# A nanobody at a helix-and-loop surface of a ParB/Sulfiredoxin domain-containing protein

The surface covered by this nanobody was part helix and part loop. On the target, a ParB/Sulfiredoxin domain-containing protein, helices presented charged side chains beside nonpolar ones, and loops completed the patch. All structures and binding outcomes here came from computed predictions of the interface, and none was checked by experiment.

The target sequence was: MTNVITISSQKFLDEEIVAEKIAAEDFTVFVSPSFEIDGEEYRLMLDGHHSFAAAKEAGVEPVIIEQDGTDNDTICLLNAGNIDDFLAVNRNDCDFYDISTGRDVW

The starting nanobody was: EVQLQASGGGLVQAGGSLRLSCAASGRTSSAVPYAWFRQAPGKEREFVTAIYRLSGRTSYTDSVKGRFTISRDNAKNTVYLEMNSLKPEDTAVYYCATRDFYGDLDNLEEEDYDYWGQGTQVTVSS

Co-folded model of the target and the binder:
Amino acid sequence: MTNVITISSQKFLDEEIVAEKIAAEDFTVFVSPSFEIDGEEYRLMLDGHHSFAAAKEAGVEPVIIEQDGTDNDTICLLNAGNIDDFLAVNRNDCDFYDISTGRDVW
Amino acid sequence: EVQLQASGGGLVQAGGSLRLSCAASGRTSSAVPYAWFRQAPGKEREFVTAIYRLSGRTSYTDSVKGRFTISRDNAKNTVYLEMNSLKPEDTAVYYCATRDFYGDLDNLEEEDYDYWGQGTQVTVSS
Repeated sequence: MTNVITISSQKFLDEEIVAEKIAAEDFTVFVSPSFEIDGEEYRLMLDGHHSFAAAKEAGVEPVIIEQDGTDNDTICLLNAGNIDDFLAVNRNDCDFYDISTGRDVW
Repeated sequence: EVQLQASGGGLVQAGGSLRLSCAASGRTSSAVPYAWFRQAPGKEREFVTAIYRLSGRTSYTDSVKGRFTISRDNAKNTVYLEMNSLKPEDTAVYYCATRDFYGDLDNLEEEDYDYWGQGTQVTVSS
């Protein structure tokens, strides 16, 4: 069984939005399809960073939804095998990190 | 970015109480959660308790449950540790810590924290 590492490139969060997500019980997180780099499988958190924070604040498991190219057209880069381009266009405020450990990947 | 200052330690007899404070400054809006760790002489630093800043949800290591209470005052950017029914084995340097990301784990490992305060010594005599 292969463990998929969920990564993010966003660390800045607006605390008022997190509080709104807690109150609304909105814990839905959107991820890319998985992709492989050097034998490890990854998926990128594409949206729902505030909802992920809200889930952790509330002590509940987030709801993970995998997106496809109709949801987020940058996934077309990933489907074509252009992993580096996919990551580059989706980079936000920091280098990619493993959300479970906080450590930068690659 | 976030700077932490722990205070309130001292010498107390077994069964006594102390209140520790951890004042945060700098980029405090990104800091979640806040945690207390402690290090007894000759031992590795160990998790004691944590609090999530927005929800107030808490976690405690088993050895302190029912005796220690973590709380926060977000207006003052300060986290507190009320320690009651102190035992000699609680003797340690106590550190507060925080990080700027949410993770999958309950933040029990010191490697998961990026920002650390100077320690404050708690000594419990028998």

Numbering ran sequentially along each chain, without an antibody scheme. From the binder's CDR2 loop, Tyr52, Leu54, Ser55 and Arg57 gathered around target Glu57, while Arg53 paired with target Glu15. From CDR3, Tyr102 lay against the helical surface, and Asp100, Phe101 and Asp104 met the target's loops. Each mutant was built on the incumbent, the best design so far, and compared with it. Every replacement was in the binder.

## The CDR2 and CDR3 contacts

The first mutant, p.Ser29Asn + p.Arg57Phe + p.Asp104Asn + p.Glu111Asn, decreased predicted affinity sharply. Binder Arg57 had hydrogen-bonded to the backbone of target Lys56 and Glu57, which a phenylalanine side chain cannot do. That was a plausible cost, but the mutant could not be placed reliably on the target, and the other replacements may have contributed.

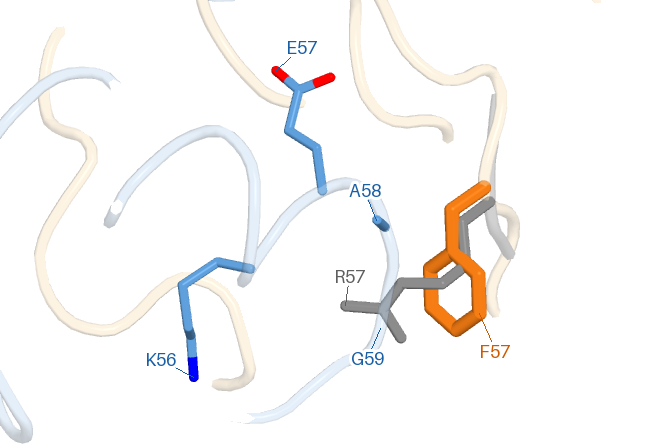
The binder's p.Arg57Phe replacement, old side chain gray and new one orange, with target Lys56, Glu57, Ala58 and Gly59 in blue. Here and below, any dashes link polar atoms that lie close in one sampled model; only those that persist from model to model count as bonds in the text.

For p.Tyr102Asp + p.Asp104Gln, the predicted effect was strongly negative. Binder Tyr102 had rested against target Leu13, Phe52, Ala53, Lys56 and Glu57, with a hydrogen bond to that glutamate. No dependable arrangement emerged, but aspartate presumably removed the ring's packing and brought a negative charge near another.

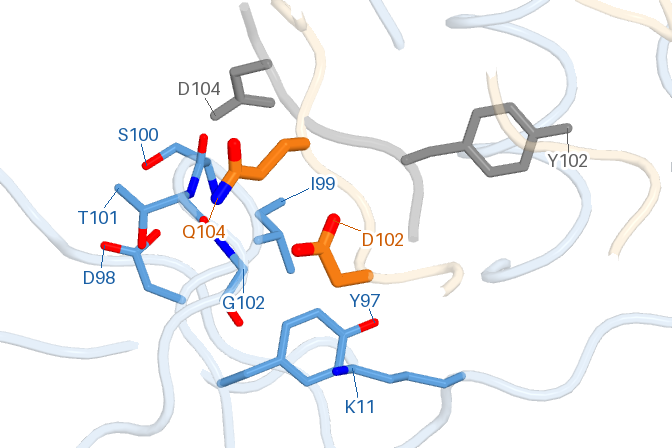
The p.Tyr102Asp + p.Asp104Gln mutant laid onto the incumbent's pose, with target Lys11 and Tyr97 through Gly102.

The pair p.Ser55Asp + p.Leu105Met was predicted to destabilize the complex greatly. Binder Ser55 had hydrogen-bonded to both the backbone and side chain of target Glu57, whereas binder Leu105 only grazed target Lys56. Repulsion between the new aspartate and the glutamate seemed likely, although the mutant's placement was uncertain.

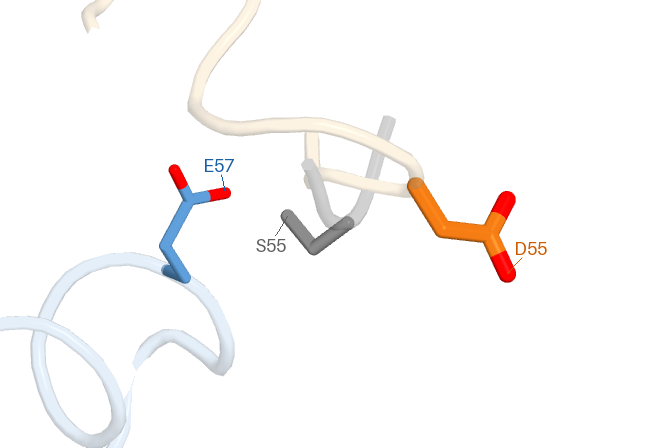
The p.Ser55Asp replacement overlaid on the incumbent's pose, with target Glu57.

With p.Ser55Asn + p.Phe101Leu + p.Asp104Ile + p.Asp112Leu, the nanobody was expected to be a much weaker binder. It had no trustworthy pose. Asparagine is neutral, so size as well as charge may have mattered at binder position 55. However, this mutant also gave up the Phe101 ring that had lain against target Thr101 and Gly102.

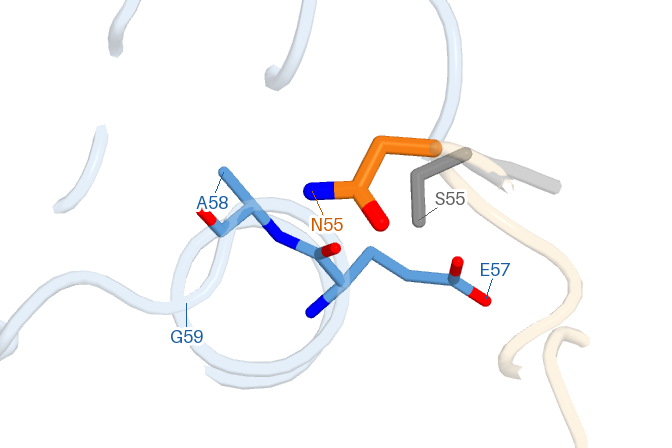
The p.Ser55Asn replacement overlaid on the incumbent's pose, with target Glu57, Ala58 and Gly59.

Next came p.Tyr52Arg + p.Asp104Tyr, and predicted affinity decreased steeply. Binder Tyr52 had leaned on target Lys56 and Glu57, and binder Asp104 on target Ser100. Adding a positive charge and removing a negative one near the lysine may have been unfavorable, though there was no reliable structure to confirm it.

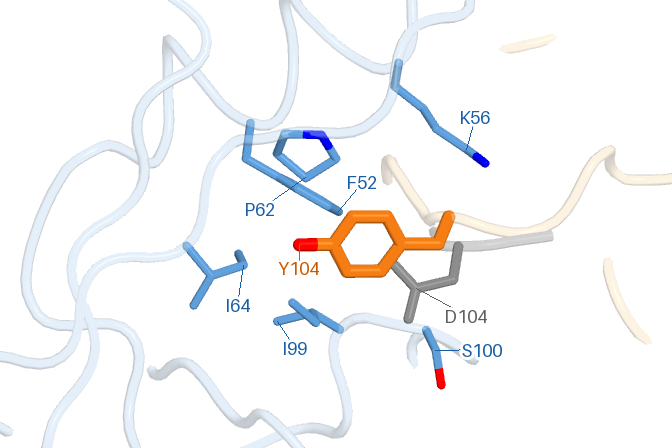
The p.Asp104Tyr replacement, with target Phe52, Lys56, Ile99 and Ser100.

The combination p.Tyr52Phe + p.Asp100His + p.Tyr102Met + p.Asp104Gln had a large negative predicted effect. It removed the binder carboxylate that had paired with target Lys11 and the tyrosine that had hydrogen-bonded to target Glu57. Either loss could have mattered, and the new contacts remained unresolved.

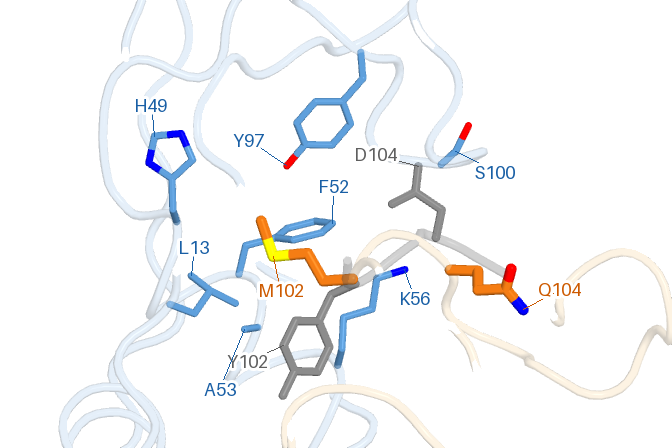
The p.Tyr102Met + p.Asp104Gln replacements, with target Leu13, Phe52, Ala53, Lys56 and Ser100.

The mutant p.Leu54Asn + p.Phe101Asn was predicted to destabilize the complex. Binder Leu54 had nestled against target Glu15, Val18 and Glu57. Both replacements traded a hydrophobic side chain for an amide, which is costly to bury without hydrogen-bond partners. That explanation was tentative, because the mutant found no convincing orientation. The starting design remained the incumbent.

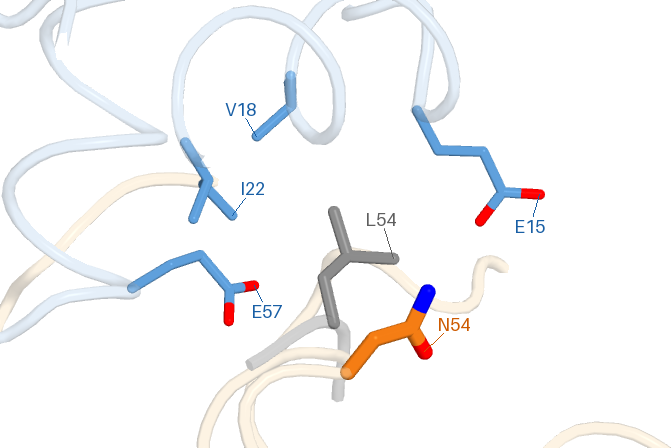
The p.Leu54Asn replacement overlaid on the incumbent's pose, with target Glu15, Val18, Ile22 and Glu57.

## The CDR1 edge and neighboring loops

With p.Ser29Asp + p.Arg53Ser, predicted affinity increased. The binder lost its salt bridge from Arg53 to target Glu15, and its new Asp29 only brushed target Phe12 and Glu15. Elsewhere, binder Asp104 left target Ser100 and formed a salt bridge with target Lys56, while binder Gly103 lost its backbone hydrogen bond to that lysine. The new ion pair may have helped, but the contacts at the replaced positions did not explain the gain. This mutant became the incumbent.

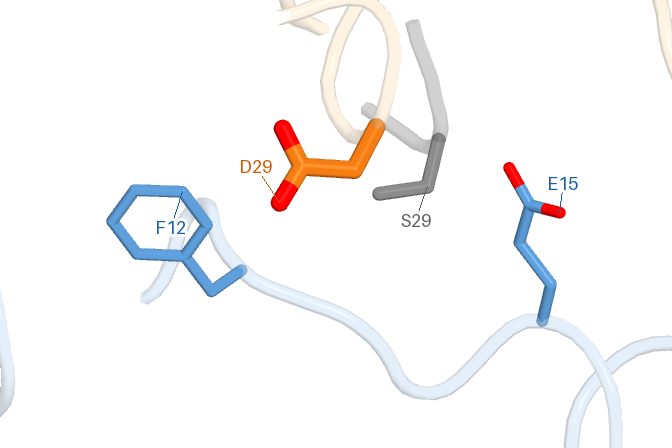
The p.Ser29Asp replacement, with target Phe12 and Glu15.

On that background, p.Ser53Arg + p.Leu54Ile + p.Arg99Asn + p.Phe101Trp was predicted to stabilize the complex. Restoring binder Arg53 restored the salt bridge to target Glu15. Binder Ile54 kept leucine's packing partners but lost the backbone hydrogen bond to target Glu57, and binder position 99 made no lasting contact either way.

Binder Trp101 reached target Lys11, Phe52, Tyr97 and Gly102 and hydrogen-bonded to the backbone of target Ile99. Its larger ring and indole NH plausibly helped, although the credit could not be separated among the replacements. Binder Arg57 and Tyr102 lost their packing against target Gly59 and Phe52, respectively. All four replacements were carried forward.

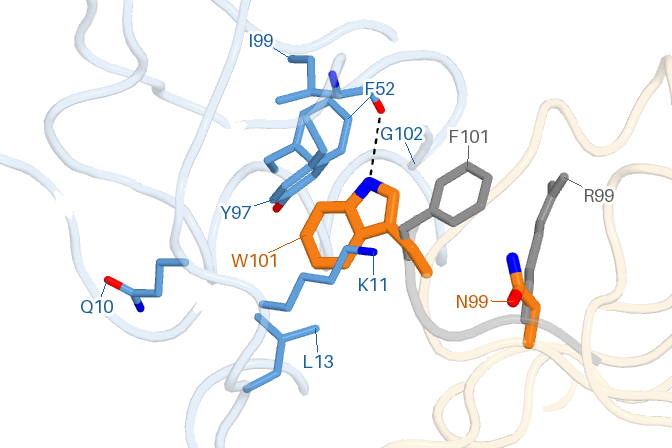
The p.Phe101Trp + p.Arg99Asn replacements, with target Lys11, Phe52, Tyr97, Ile99 and Gly102.

For p.Tyr52Ala + p.Asp104Gly + p.Glu111Tyr + p.Tyr113Leu, the predicted effect was negative. Binder Ala52 still touched target Glu57 but no longer reached target Lys56. Binder position 104 only skimmed that lysine in both designs, position 111 kept its backbone hydrogen bond to target Arg103, and position 113 had no stable partner. Losing the Tyr52 ring may have outweighed new contacts elsewhere, including one between binder Ile54 and target Ile22.

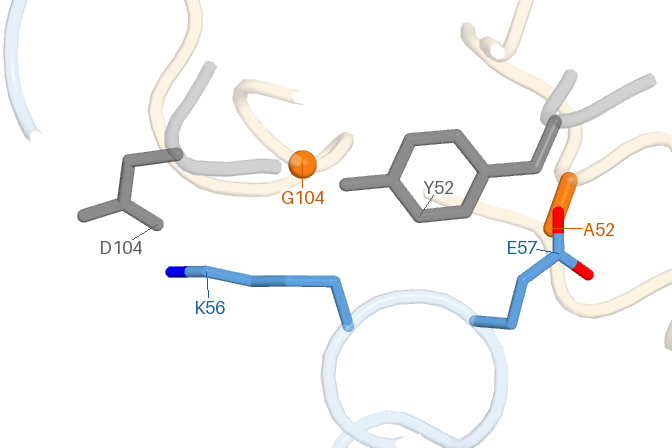
The p.Tyr52Ala + p.Asp104Gly replacements, with target Lys56 and Glu57.

The CDR1 mutant p.Asp29Glu + p.Pro33Ala was expected to be a stronger binder. Neither position held a persistent target contact before or after. Yet binder Tyr52 gained a hydrogen bond to the backbone of target Lys56, and binder Tyr102 regained its contact with target Phe52. The effect was presumably indirect, perhaps because removing a proline let the loops settle differently. Both replacements entered the incumbent.

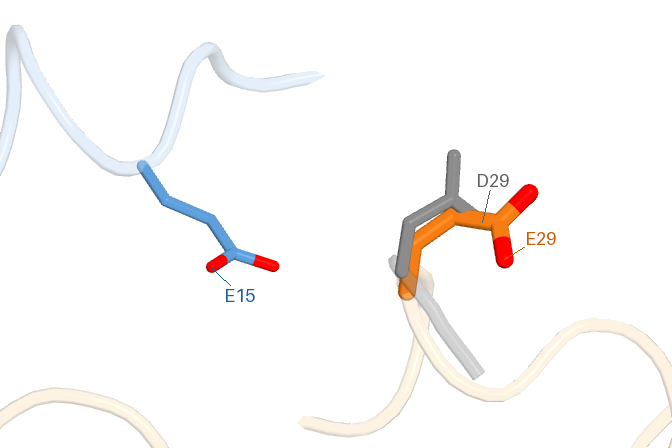
The p.Asp29Glu replacement, with target Glu15.

## The aromatic side chains and their surroundings

The pair p.Ile54Val + p.Trp101Phe decreased predicted affinity greatly. The shorter binder Val54 retained target Glu57 but lost target Glu15 and Val18. In this incumbent, binder Trp101 lay along target Ser100, Thr101 and Gly102, and phenylalanine kept those partners. The visible loss was therefore at position 54, though the smaller ring may also have cost something.

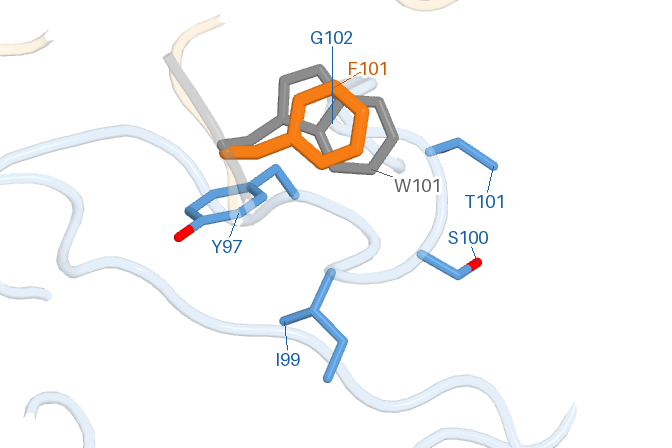
The p.Trp101Phe replacement, with target Tyr97 and Ile99 through Gly102.

Then p.Tyr102Val + p.Glu111Tyr was predicted to destabilize the complex severely. Binder Val102 still met target Phe52, Ala53 and Lys56, but lost target Leu13 and Glu57, hydrogen bond included. The salt bridge from binder Asp104 to target Lys56, present in the incumbent, also disappeared. Binder position 111 stayed marginal, so valine's short reach was the likelier cause.

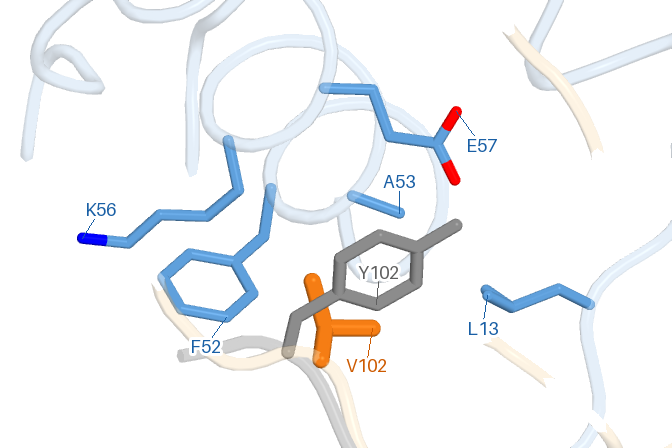
The p.Tyr102Val replacement, with target Leu13, Phe52, Ala53, Lys56 and Glu57.

With p.Glu29His + p.Tyr102Phe, the predicted effect was strongly negative. Phenylalanine kept the ring at binder position 102 but lacked the hydroxyl for bonding to target Glu57. This suggested that the ring alone was insufficient. Still, the mutant had no reliable pose, and an indirect effect from binder position 29 could not be excluded.

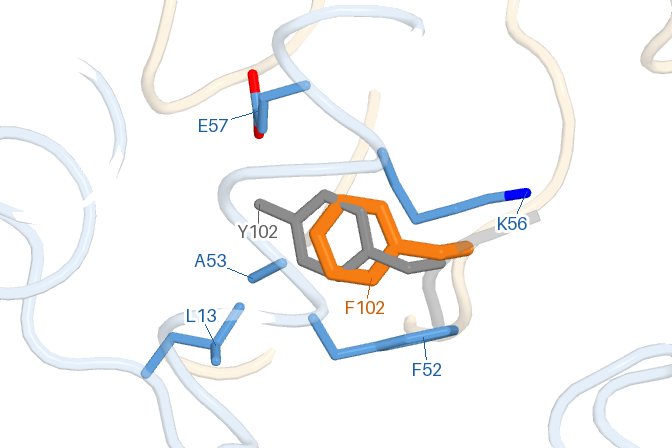
The p.Tyr102Phe replacement, with target Leu13, Phe52, Ala53, Lys56 and Glu57.

The mutant p.Tyr52Arg + p.Trp101Phe was expected to be a far weaker binder. Binder Arg52 preserved the hydrogen bond to the backbone of target Lys56 but stopped packing against that residue, and binder Arg57 lost its own bond to the same backbone. Binder Phe101 retained the loop contacts. A cationic side chain probably suited the lysine's surroundings less well than tyrosine's flat ring.

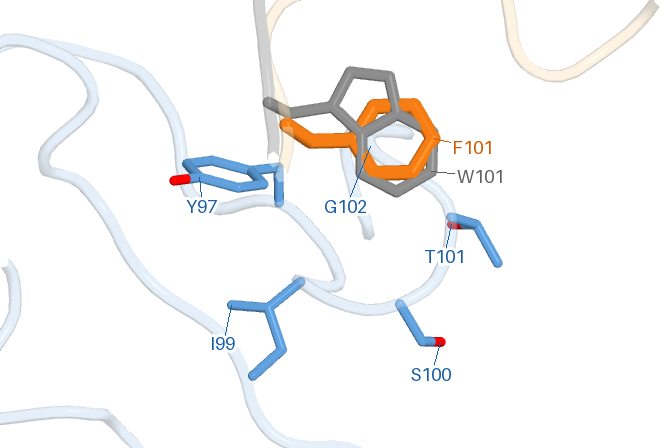
The p.Trp101Phe replacement, with target Tyr97, Ile99, Ser100, Thr101 and Gly102.

After p.Trp101Phe + p.Glu109Arg, predicted affinity decreased. Binder Phe101 held target Thr101 and Gly102 but lost target Ser100, while binder Arg57 regained target Gly59. Binder position 109 had no consistent contact in either form. The result fitted a preference for the larger ring, although the charge reversal might have acted at a distance.

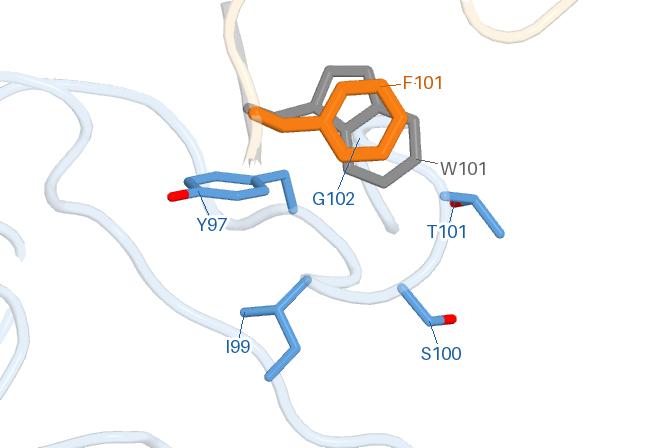
The p.Trp101Phe replacement beside target Tyr97 and Ile99 through Gly102.

The pair p.Tyr52His + p.Trp101Asn was predicted to destabilize the complex greatly. Smaller, more polar side chains replaced the binder rings that had covered target Lys56 and Glu57 and the target loop around Thr101. Lost packing was a reasonable guess, but the mutant could not be positioned with confidence.

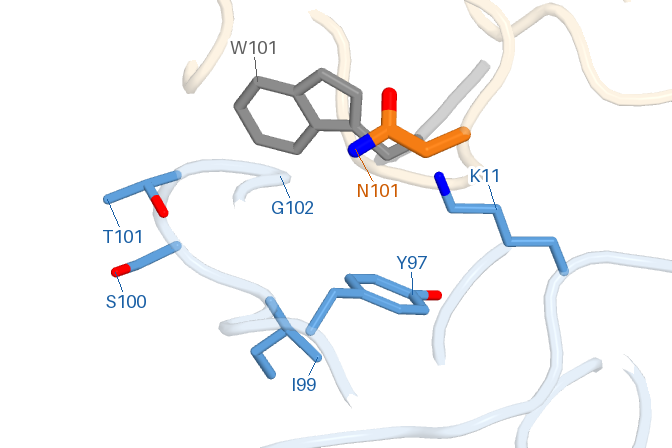
The p.Trp101Asn replacement overlaid on the incumbent's pose, with target Lys11, Tyr97 and Ile99 through Gly102.

## The whole interface

The best design overall carried p.Ser29Glu + p.Pro33Ala + p.Leu54Ile + p.Arg99Asn + p.Phe101Trp relative to the start. It was expected to be a much stronger binder than the starting nanobody, although confidence in its predicted interface was only moderate.

Its sequence was: EVQLQASGGGLVQAGGSLRLSCAASGRTESAVAYAWFRQAPGKEREFVTAIYRISGRTSYTDSVKGRFTISRDNAKNTVYLEMNSLKPEDTAVYYCATNDWYGDLDNLEEEDYDYWGQGTQVTVSS

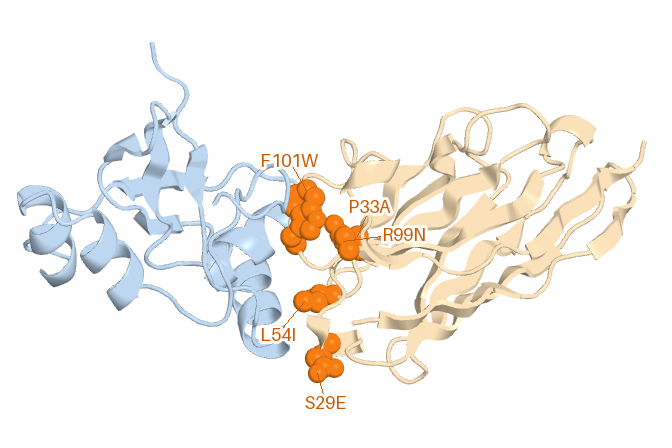
The whole final complex, with the target pale blue, the binder pale orange and the side chains that differ from the start as orange spheres.

So what did this target want? Every mutant combined replacements, so each preference was an inference. In CDR3, the predictions favored tyrosine at position 102, with a ring for the nonpolar patch and a hydroxyl for target Glu57, and tryptophan at 101 to cover the target's loop. Binder aspartates at 100 and 104 complemented target Lys11 and Lys56.

In CDR2, the predictions favored Tyr52 against target Lys56, a hydrophobic side chain at 54 long enough to reach target Val18, a small hydrogen-bonding serine at 55, and Arg57 to engage the target's backbone. Binder Arg53 paired with target Glu15, though one improved mutant did without it. Binder positions outside the direct contacts, such as 29 and 33, offered room for adjustment.

The predictions argued against shrinking the binder's rings at 52, 101 and 102, removing the hydroxyl at 102, or putting a positive charge at 52. They also disfavored a shorter or polar side chain at 54 and a larger or acidic one at 55.